A nanobody against isopentenyl-diphosphate Delta-isomerase

The starting design is a nanobody that lays its CDR2 and CDR3 against strands of a gammaproteobacterial isopentenyl-diphosphate Delta-isomerase, with CDR1 at the edge of the site. Every structure and effect on binding described here is computed, not measured. Numbering is sequential along each chain.

Target: MERNKVILVDVNDNSLGYADKMQAHEAGLLHRAFSIFIMRKFHDKTEILLQQRALTKYHCAGLWSNTCCSHPQPNDNLQHSALKRLEEELGFKLNSITWVDSHIYQAQLENSLIEHEFDHLFVNLLTQSESDNLEVRPNPVEVNNIKWLSINEIEQALKSHPEQFTPWFEATFFKVINKLSLTR

Starting binder: QVQLVESGGGLVQAGGSLRLSCAASRRTFEDYNVAWFRQAPGKEREFVAKILLFLDLTTYGDSVKGRFTISRDNAEYLVYLQMDSLKPEDTAVYYCAATDLNNFSVDAEDFDYWGQGTQVTVSS

Predicted starting complex, target first:
């Protein structure tokens, strides 16, 4: 299945069919998406793996975001699509990720595009062994760089340099950490 | 590897208090979430309280909310259940259980490791 399609949904996440990805963004059509947050404990702090979007991306190039976000493939399970995309972008496999919440996000982007998503939020809290052995291999077509930041470092970066992050990141980040009641 | 040992059960009068302890391990505190369940005679296991050790999040069953407090001692790898304002209905065997740190469920069927249990009896 080509990656140029998105699943259109209503406000309750009921499927309404498919649309061309660019056309959905041009018209601001509500479509299904996922966001993944990979977390570790490092020196007694909770850190999140962030990605910097490749400099060649059509929109939000070079901006920082959560571990991975994309659209589920037609005819595929949401969790399976998310895990498959994680491997494609960052070069590592996880056996599962855990759904924690969803939200509807809408924002104006560059080039007259509109992001309008029913976003499913997933986490994976790495065991100590997984954290110690994880090797991240970013796909340079999609990802320019990666970074582990603590919750507090992310909050400070959002305050001092909000322009370095994608338009969806702040709302999505706070939705996840508030749902999980993470210590700041 | 994951070993859970409950202690602190006993007989107490209604309105009294008890503190249960669950002895665990460093591995448990790093890789698992811990919960207390209870089972009264002739009843199914009931969720009491859960602590997500990675996230420091606590969750309580409706029947104990406001009366019971789950907490931890990271140095000794202990999980506590402080039970206040005890009622005869709280009489049960109390179990400490553990599940994967990414499992946020409160259903007994989702817990992989179980202690032997400790009896709590509340007299009227």
């Amino acid at each position: 299945m080509e990656r140029n399609k998105v699943i259109l949904v209503d406000v309750n996440d009921n499927s309404l069919g498919y649309a061309d990805k660019m056309q959905a963004h041009e018209a601001g059509l509500l479509h299904r998406a996922f966001s993944i947050f990979i977390m570790r404990k490092f020196h007694d702090k909770t850190e999140i793996l962030l990605q910097q979007r490749a400099l060649t991306k059509y929109h939000c190039a070079g901006l920082w975001s959560n571990t991975c976000c994309s659209h589920p493939q037609p005819n595929d399970n949401l969790q399976h699509s998310a895990l498959k995309r994680l491997e494609e972008e960052l070069g590592f496999k996880l056996n599962s990720i855990t759904w924690v919440d969803s939200h509807i996000y809408q924002a104006q982007l560059e080039n007259s595009l509109i992001e309008h998503e029913f976003d499913h939020l997933f986490v994976n809290l790495l065991t100590q062994s997984e954290s110690d052995n994880l090797e991240v291999r970013p796909n340079p077509v999609e990802v320019n760089n990666i970074k582990w930041l603590s919750i507090n470092e992310i909050e400070q970066a959002l305050k001092s340099h909000p322009e370095q992050f994608t338009p969806w990141f702040e709302a999505t980040f706070f939705k996840v950490i508030n749902k999980l009641s993470l210590t700041r | 590897q994951v070993q859970l040992v409950e202690s602190g059960g006993g007989l107490v009068q209604a309105g009294g208090s008890l503190r249960l302890s669950c002895a665990a391990s460093r591995r448990t505190f790093e890789d698992y979430n811990v919960a207390w369940f209870r089972q009264a005679p002739g009843k199914e296991r009931e969720f009491v309280a859960k602590i997500l050790l990675f996230l420091d999040l606590t969750t309580y069953g409706d029947s104990v909310k406001g009366r019971f407090t789950i907490s931890r001692d990271n140095a000794e790898y202990l999980v506590y259940l402080q039970m206040d304002s005890l009622k005869p209905e709280d009489t049960a065997v109390y179990y400490c259980a553990a599940t994967d740190l990414n499992n946020f469920s409160v259903d007994a069927e989702d817990f992989d490791y179980w202690g032997q249990g400790t009896q709590v009896t509340v007299s009227s």

In CDR3, Leu101 packs against the target's Leu125 and Thr127. Asn102 also touches Leu125 and hydrogen-bonds to its backbone, while its own backbone bonds to the target's Thr98. Phe104 covers the target's Thr98, Val100, Val123, Leu125 and Leu180. In CDR2, Phe54 lies on the target's Met39, Arg40, Thr46 and Leu125, and Leu55 meets Leu125 and Leu180. CDR1 rests Glu30 and Asp31 on the target's Gln128 and Thr127, respectively. Each mutant is built on the incumbent, the best design so far, and compared with it.

Introduced into the binder, N102S gives a predicted affinity that is severely compromised. No reliable pose emerges, so the new contacts are unknown. Serine is polar but shorter than asparagine, and probably cannot reach the backbone of the target's Leu125.

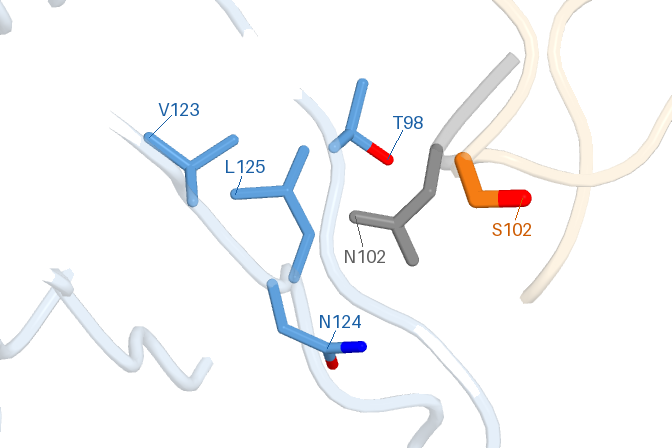
N102S overlaid on the incumbent's pose, with the old side chain gray, the new one orange, and the target's Thr98, Val123, Asn124 and Leu125 blue. The close-ups each come from a single predicted structure, whose polar contacts are dashed; the text follows the consensus of the predictions, so the two can differ.

Against the incumbent, L101V likely ties on binding. The smaller valine keeps the target's Leu125 but loses Thr127, while the binder's Leu57 gains packing on the target's Ser181. These changes may offset each other, and the starting design stays.

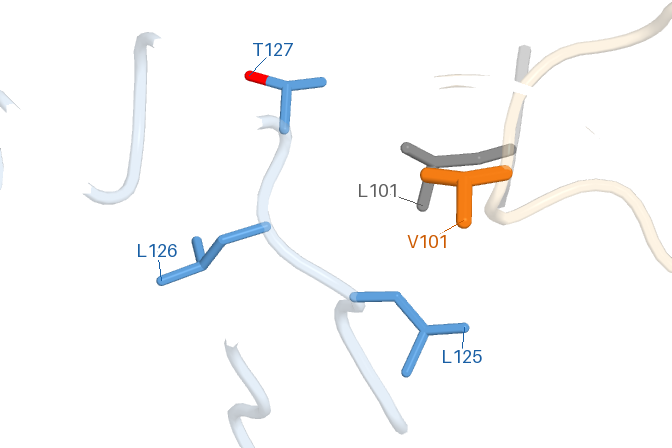
L101V beside the target's Leu125, Leu126 and Thr127.

Introducing F54Y/L55I lowers the binder's predicted affinity. The mutant cannot be placed with confidence. Tyrosine adds a hydroxyl to the ring that lay among the target's Met39, Arg40, Thr46 and Leu125, and isoleucine reshapes the side chain that met Leu125 and Leu180. Either could be responsible.

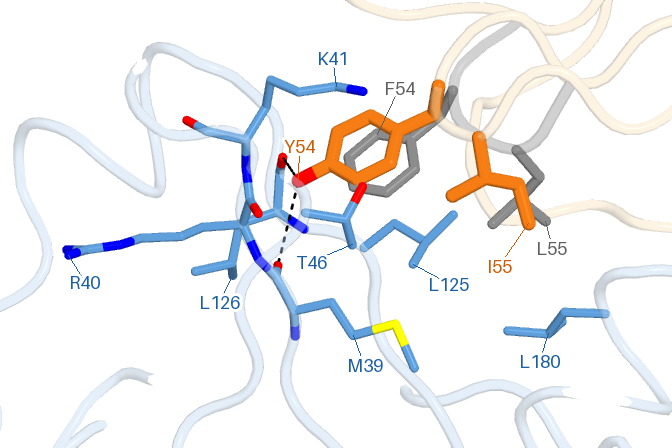
F54Y/L55I with the target's Met39, Arg40, Thr46, Leu125 and Leu180.

With L57T/N102T, affinity will probably fall steeply. The model finds no convincing pose. Leu57, in CDR2, only grazed the target's Leu180 and Ser181, so suspicion falls on position 102, where threonine has much the same short reach as serine. The pair does not separate the two effects.

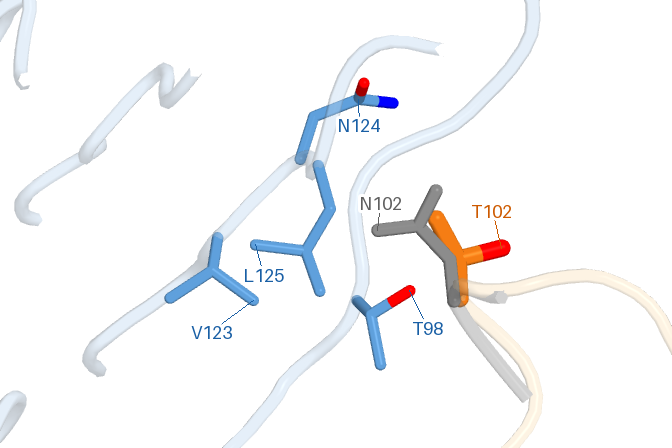
N102T overlaid on the incumbent's pose, near the target's Thr98, Asn124 and Leu125.

Should N102R be adopted, the target is expected to be held far more weakly. The binding mode becomes uncertain. Arginine has hydrogen-bond donors to spare, but they sit at the end of a long, charged side chain and probably overshoot the target's Leu125 backbone.

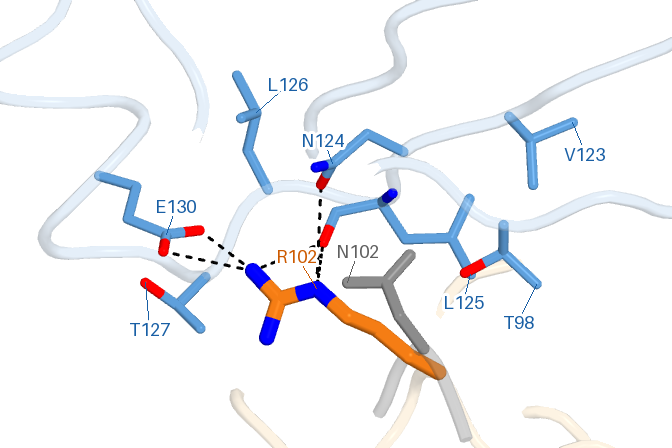
N102R with the target's Thr98, Leu125, Thr127 and Glu130.

The paired substitution L55I/N102S greatly weakens modelled binding. No dependable pose results. N102S was already very costly alone, so this says little about how isoleucine suits the target's Leu125 and Leu180, except that it offers no rescue.

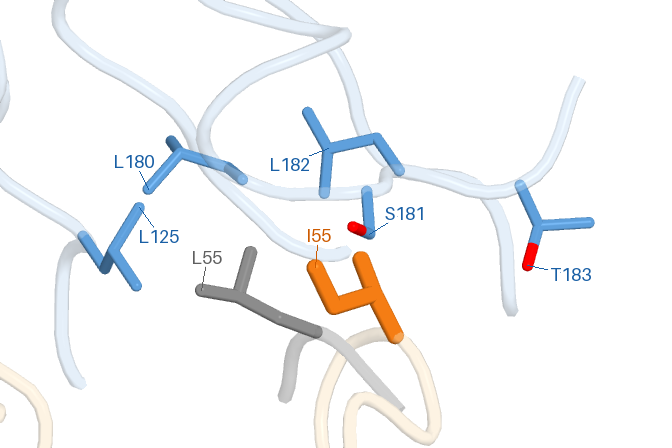
L55I overlaid on the incumbent's pose, near the target's Leu125, Leu180 and Ser181.

Built into the binder, L55Y/L101P leaves predicted affinity badly impaired. Both leucines packed on the target's Leu125, and the mutant has no trustworthy placement. Tyrosine may be too bulky at 55, or proline, which restricts the backbone, may distort CDR3 just ahead of Asn102.

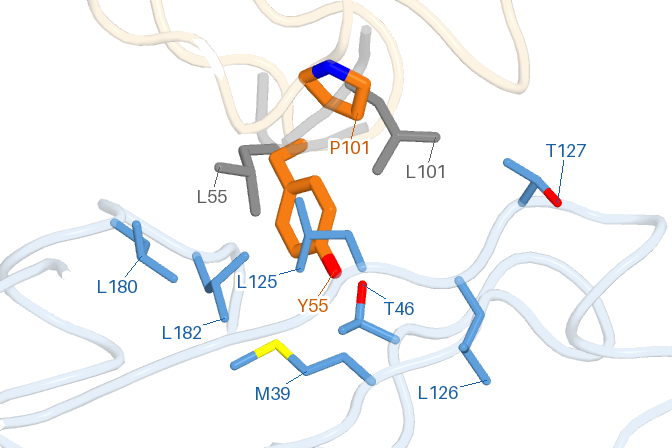
L55Y/L101P overlaid on the incumbent's pose, with the target's Leu125, Thr127 and Leu180.

Against the incumbent, F54N/L101P likely loses by a wide margin. Again the pose is unresolved. Asparagine puts a small polar group where a phenyl ring packed on the target's Met39 and Leu125. Proline is common to this mutant and the previous one, which makes it suspect, but it is never tested alone.

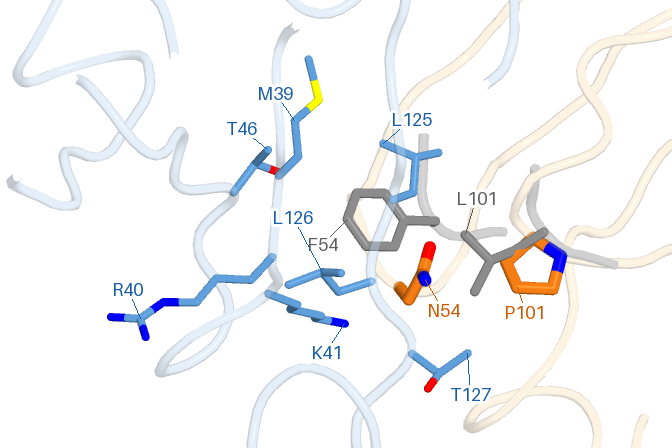
F54N/L101P with the target's Met39, Arg40, Thr46, Leu125 and Thr127.

Introducing E30Y/N102T sharply lowers the computed affinity. The model offers no firm pose. Tyrosine replaces the CDR1 glutamate that touched the target's Gln128, but its effect cannot be disentangled from the loss of Asn102, which could well explain the whole drop.

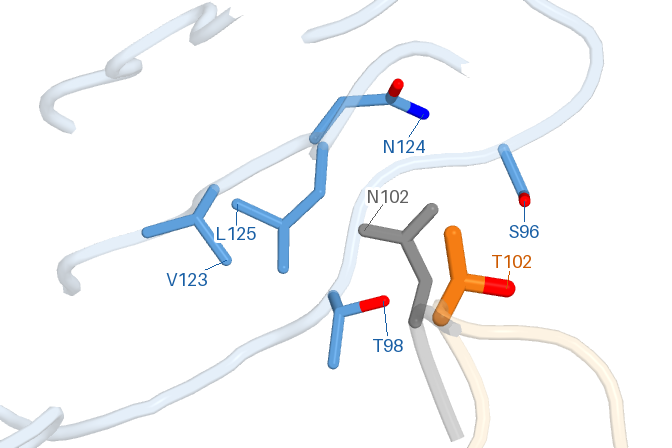
N102T overlaid on the incumbent's pose, among the target's Ser96, Thr98 and Leu125.

With F104L, affinity will probably decrease. The mutant's placement is uncertain. Leucine remains hydrophobic, but presumably lacks the breadth of the ring that stretched from the target's Thr98 and Val100 across Val123 and Leu125 to Leu180.

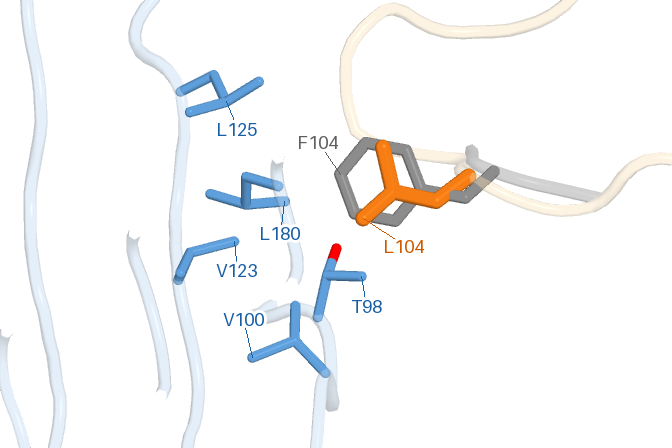
F104L facing the target's Thr98, Val100, Val123, Leu125 and Leu180.

Should F104M be adopted, the predicted hold on the target becomes much weaker. No credible pose is found. Methionine is long enough but narrow and flexible, so together with leucine it suggests that this nonpolar patch favors a broad, rigid side chain.

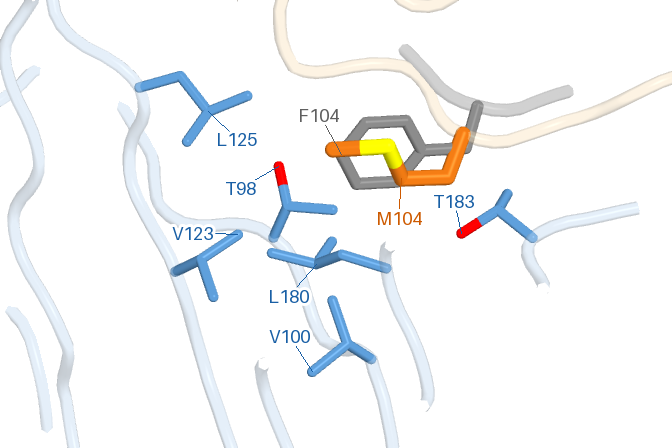
F104M facing the target's Thr98, Val100, Val123, Leu125 and Leu180.

The CDR3 substitution N102Y drastically weakens predicted binding. The complex is poorly defined. A large ring probably fits badly where the compact amide lay against the target's Leu125, and its hydroxyl would be too distant to restore the hydrogen bond.

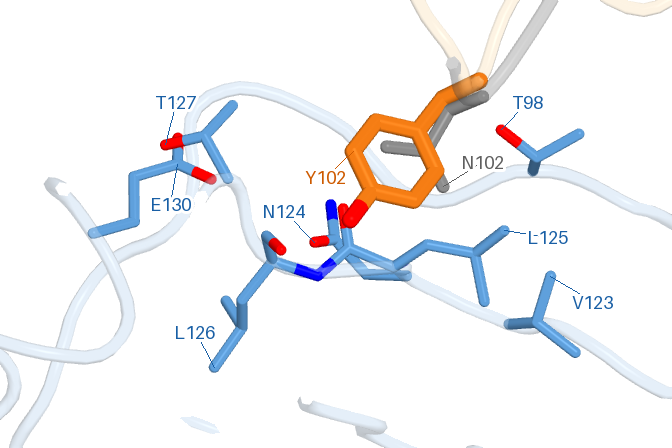
N102Y overlaid on the incumbent's pose, with the target's Thr98, Leu125, Thr127 and Glu130.

Placed in the binder, N102L gives a predicted affinity that is greatly reduced. Although it too lacks a reliable pose, the comparison is informative. Leucine resembles asparagine in size and branching, but its side chain cannot hydrogen-bond. The target's Leu125 backbone therefore seems to need a polar partner as well as one of the right length.

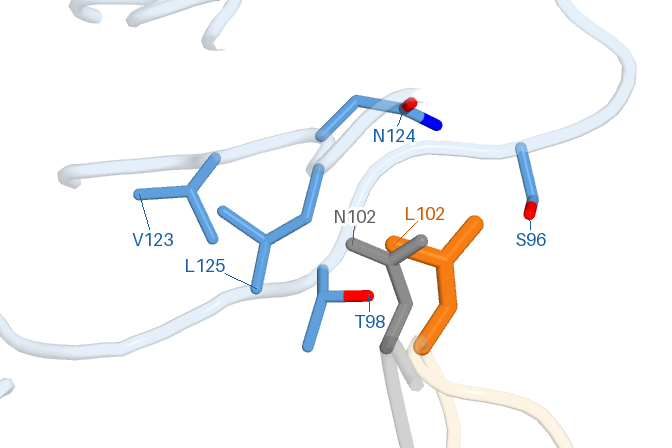
N102L overlaid on the incumbent's pose, near the target's Thr98, Asn124 and Leu125.

Against the incumbent, L101I likely wins on binding. Isoleucine keeps the packing on the target's Leu125 but gives up Thr127, and the binder's Phe104 loses its contact with the target's Val100, so the contacts do not explain the gain. Branching near the backbone may steady the loop, but valine shares that feature and only tied, so the extra carbon may matter too. L101I is carried forward in the new incumbent.

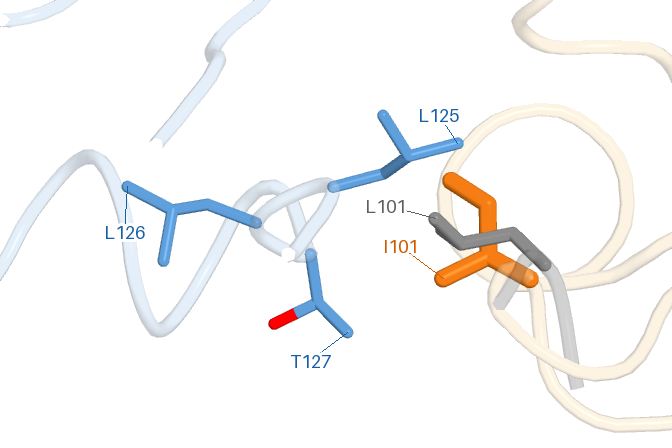
L101I beside the target's Leu125, Leu126 and Thr127.

Introducing N102R/F104K into this incumbent severely lowers its predicted affinity. No pose can be trusted. Asn102's amide is gone, and a charged lysine replaces the ring that packed on the target's Thr98, Leu125 and Leu180. Burying that charge would probably be costly, but N102R caused a large loss by itself earlier.

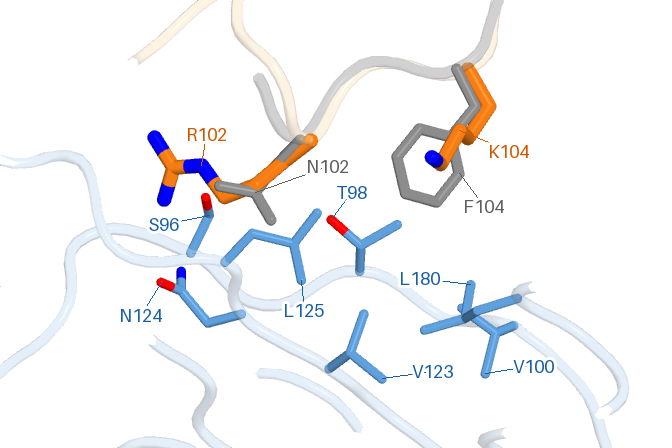
N102R/F104K overlaid on the incumbent's pose, with the target's Thr98, Val123, Leu125 and Leu180.

With T28N/F54L, affinity will probably increase. Position 28, in CDR1, has no stable target contact before or after. In the incumbent, Phe54 also packed on the target's Lys41 and made a backbone hydrogen bond to it. Leu54 keeps both interactions and the packing on Leu125, but lets go of Met39, Arg40 and Thr46. Around it, the binder's Leu52 gains the target's Leu125, Leu55 trades Leu180 for Lys41, and Ile101 picks up Thr127, while Glu30 and Asp31 release the target's Gln128. The smaller side chain may let CDR2 settle more snugly around Leu125, though T28N could contribute indirectly and neither substitution is tested alone. Both are kept.

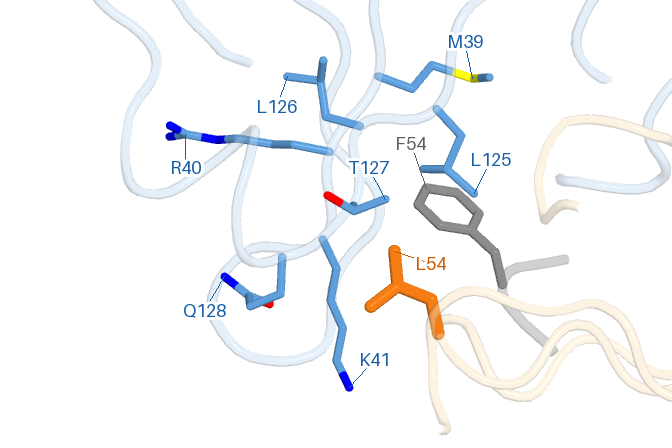
F54L with the target's Met39, Arg40, Lys41 and Leu125.

The best design overall carries T28N/F54L/L101I. It is predicted to bind far better than the start, with moderate confidence in the modelled interface.

Final binder: QVQLVESGGGLVQAGGSLRLSCAASRRNFEDYNVAWFRQAPGKEREFVAKILLLLDLTTYGDSVKGRFTISRDNAEYLVYLQMDSLKPEDTAVYYCAATDINNFSVDAEDFDYWGQGTQVTVSS

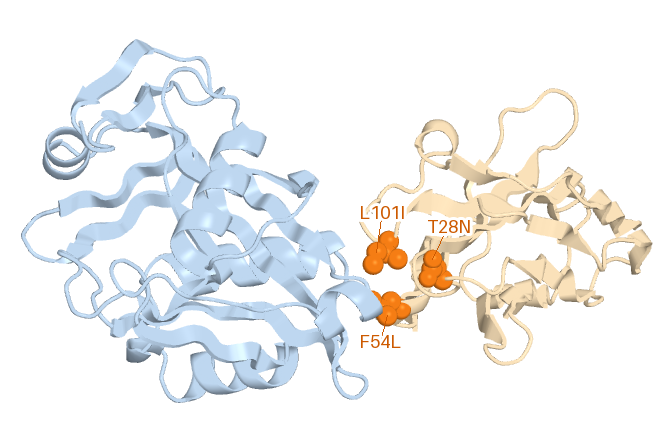
The final complex, with the target pale blue, the binder pale orange, and the side chains changed by T28N/F54L/L101I as orange spheres.

The predictions favor a binder that surrounds the target's Leu125 with aliphatic side chains, here Leu52, Leu54, Leu55 and Ile101, while hydrogen-bonding to its backbone. Asparagine at 102 supplies that bond, and shorter, longer, aromatic and nonpolar replacements all fare much worse. At 104 they favor phenylalanine over leucine or methionine, to cover the target's Thr98, Val100, Val123 and Leu180. Position 101 does best with isoleucine and tolerates valine. Leucine suits position 54, beside the target's Lys41, at least in combination with Asn28, and contact with the target's Gln128 appears dispensable. Above all, the predictions argue against replacing Asn102 or the Phe104 ring. More tentatively, since these appear only in pairs, they disfavor proline at 101, charge at 104, and polar or bulkier side chains at 54 and 55.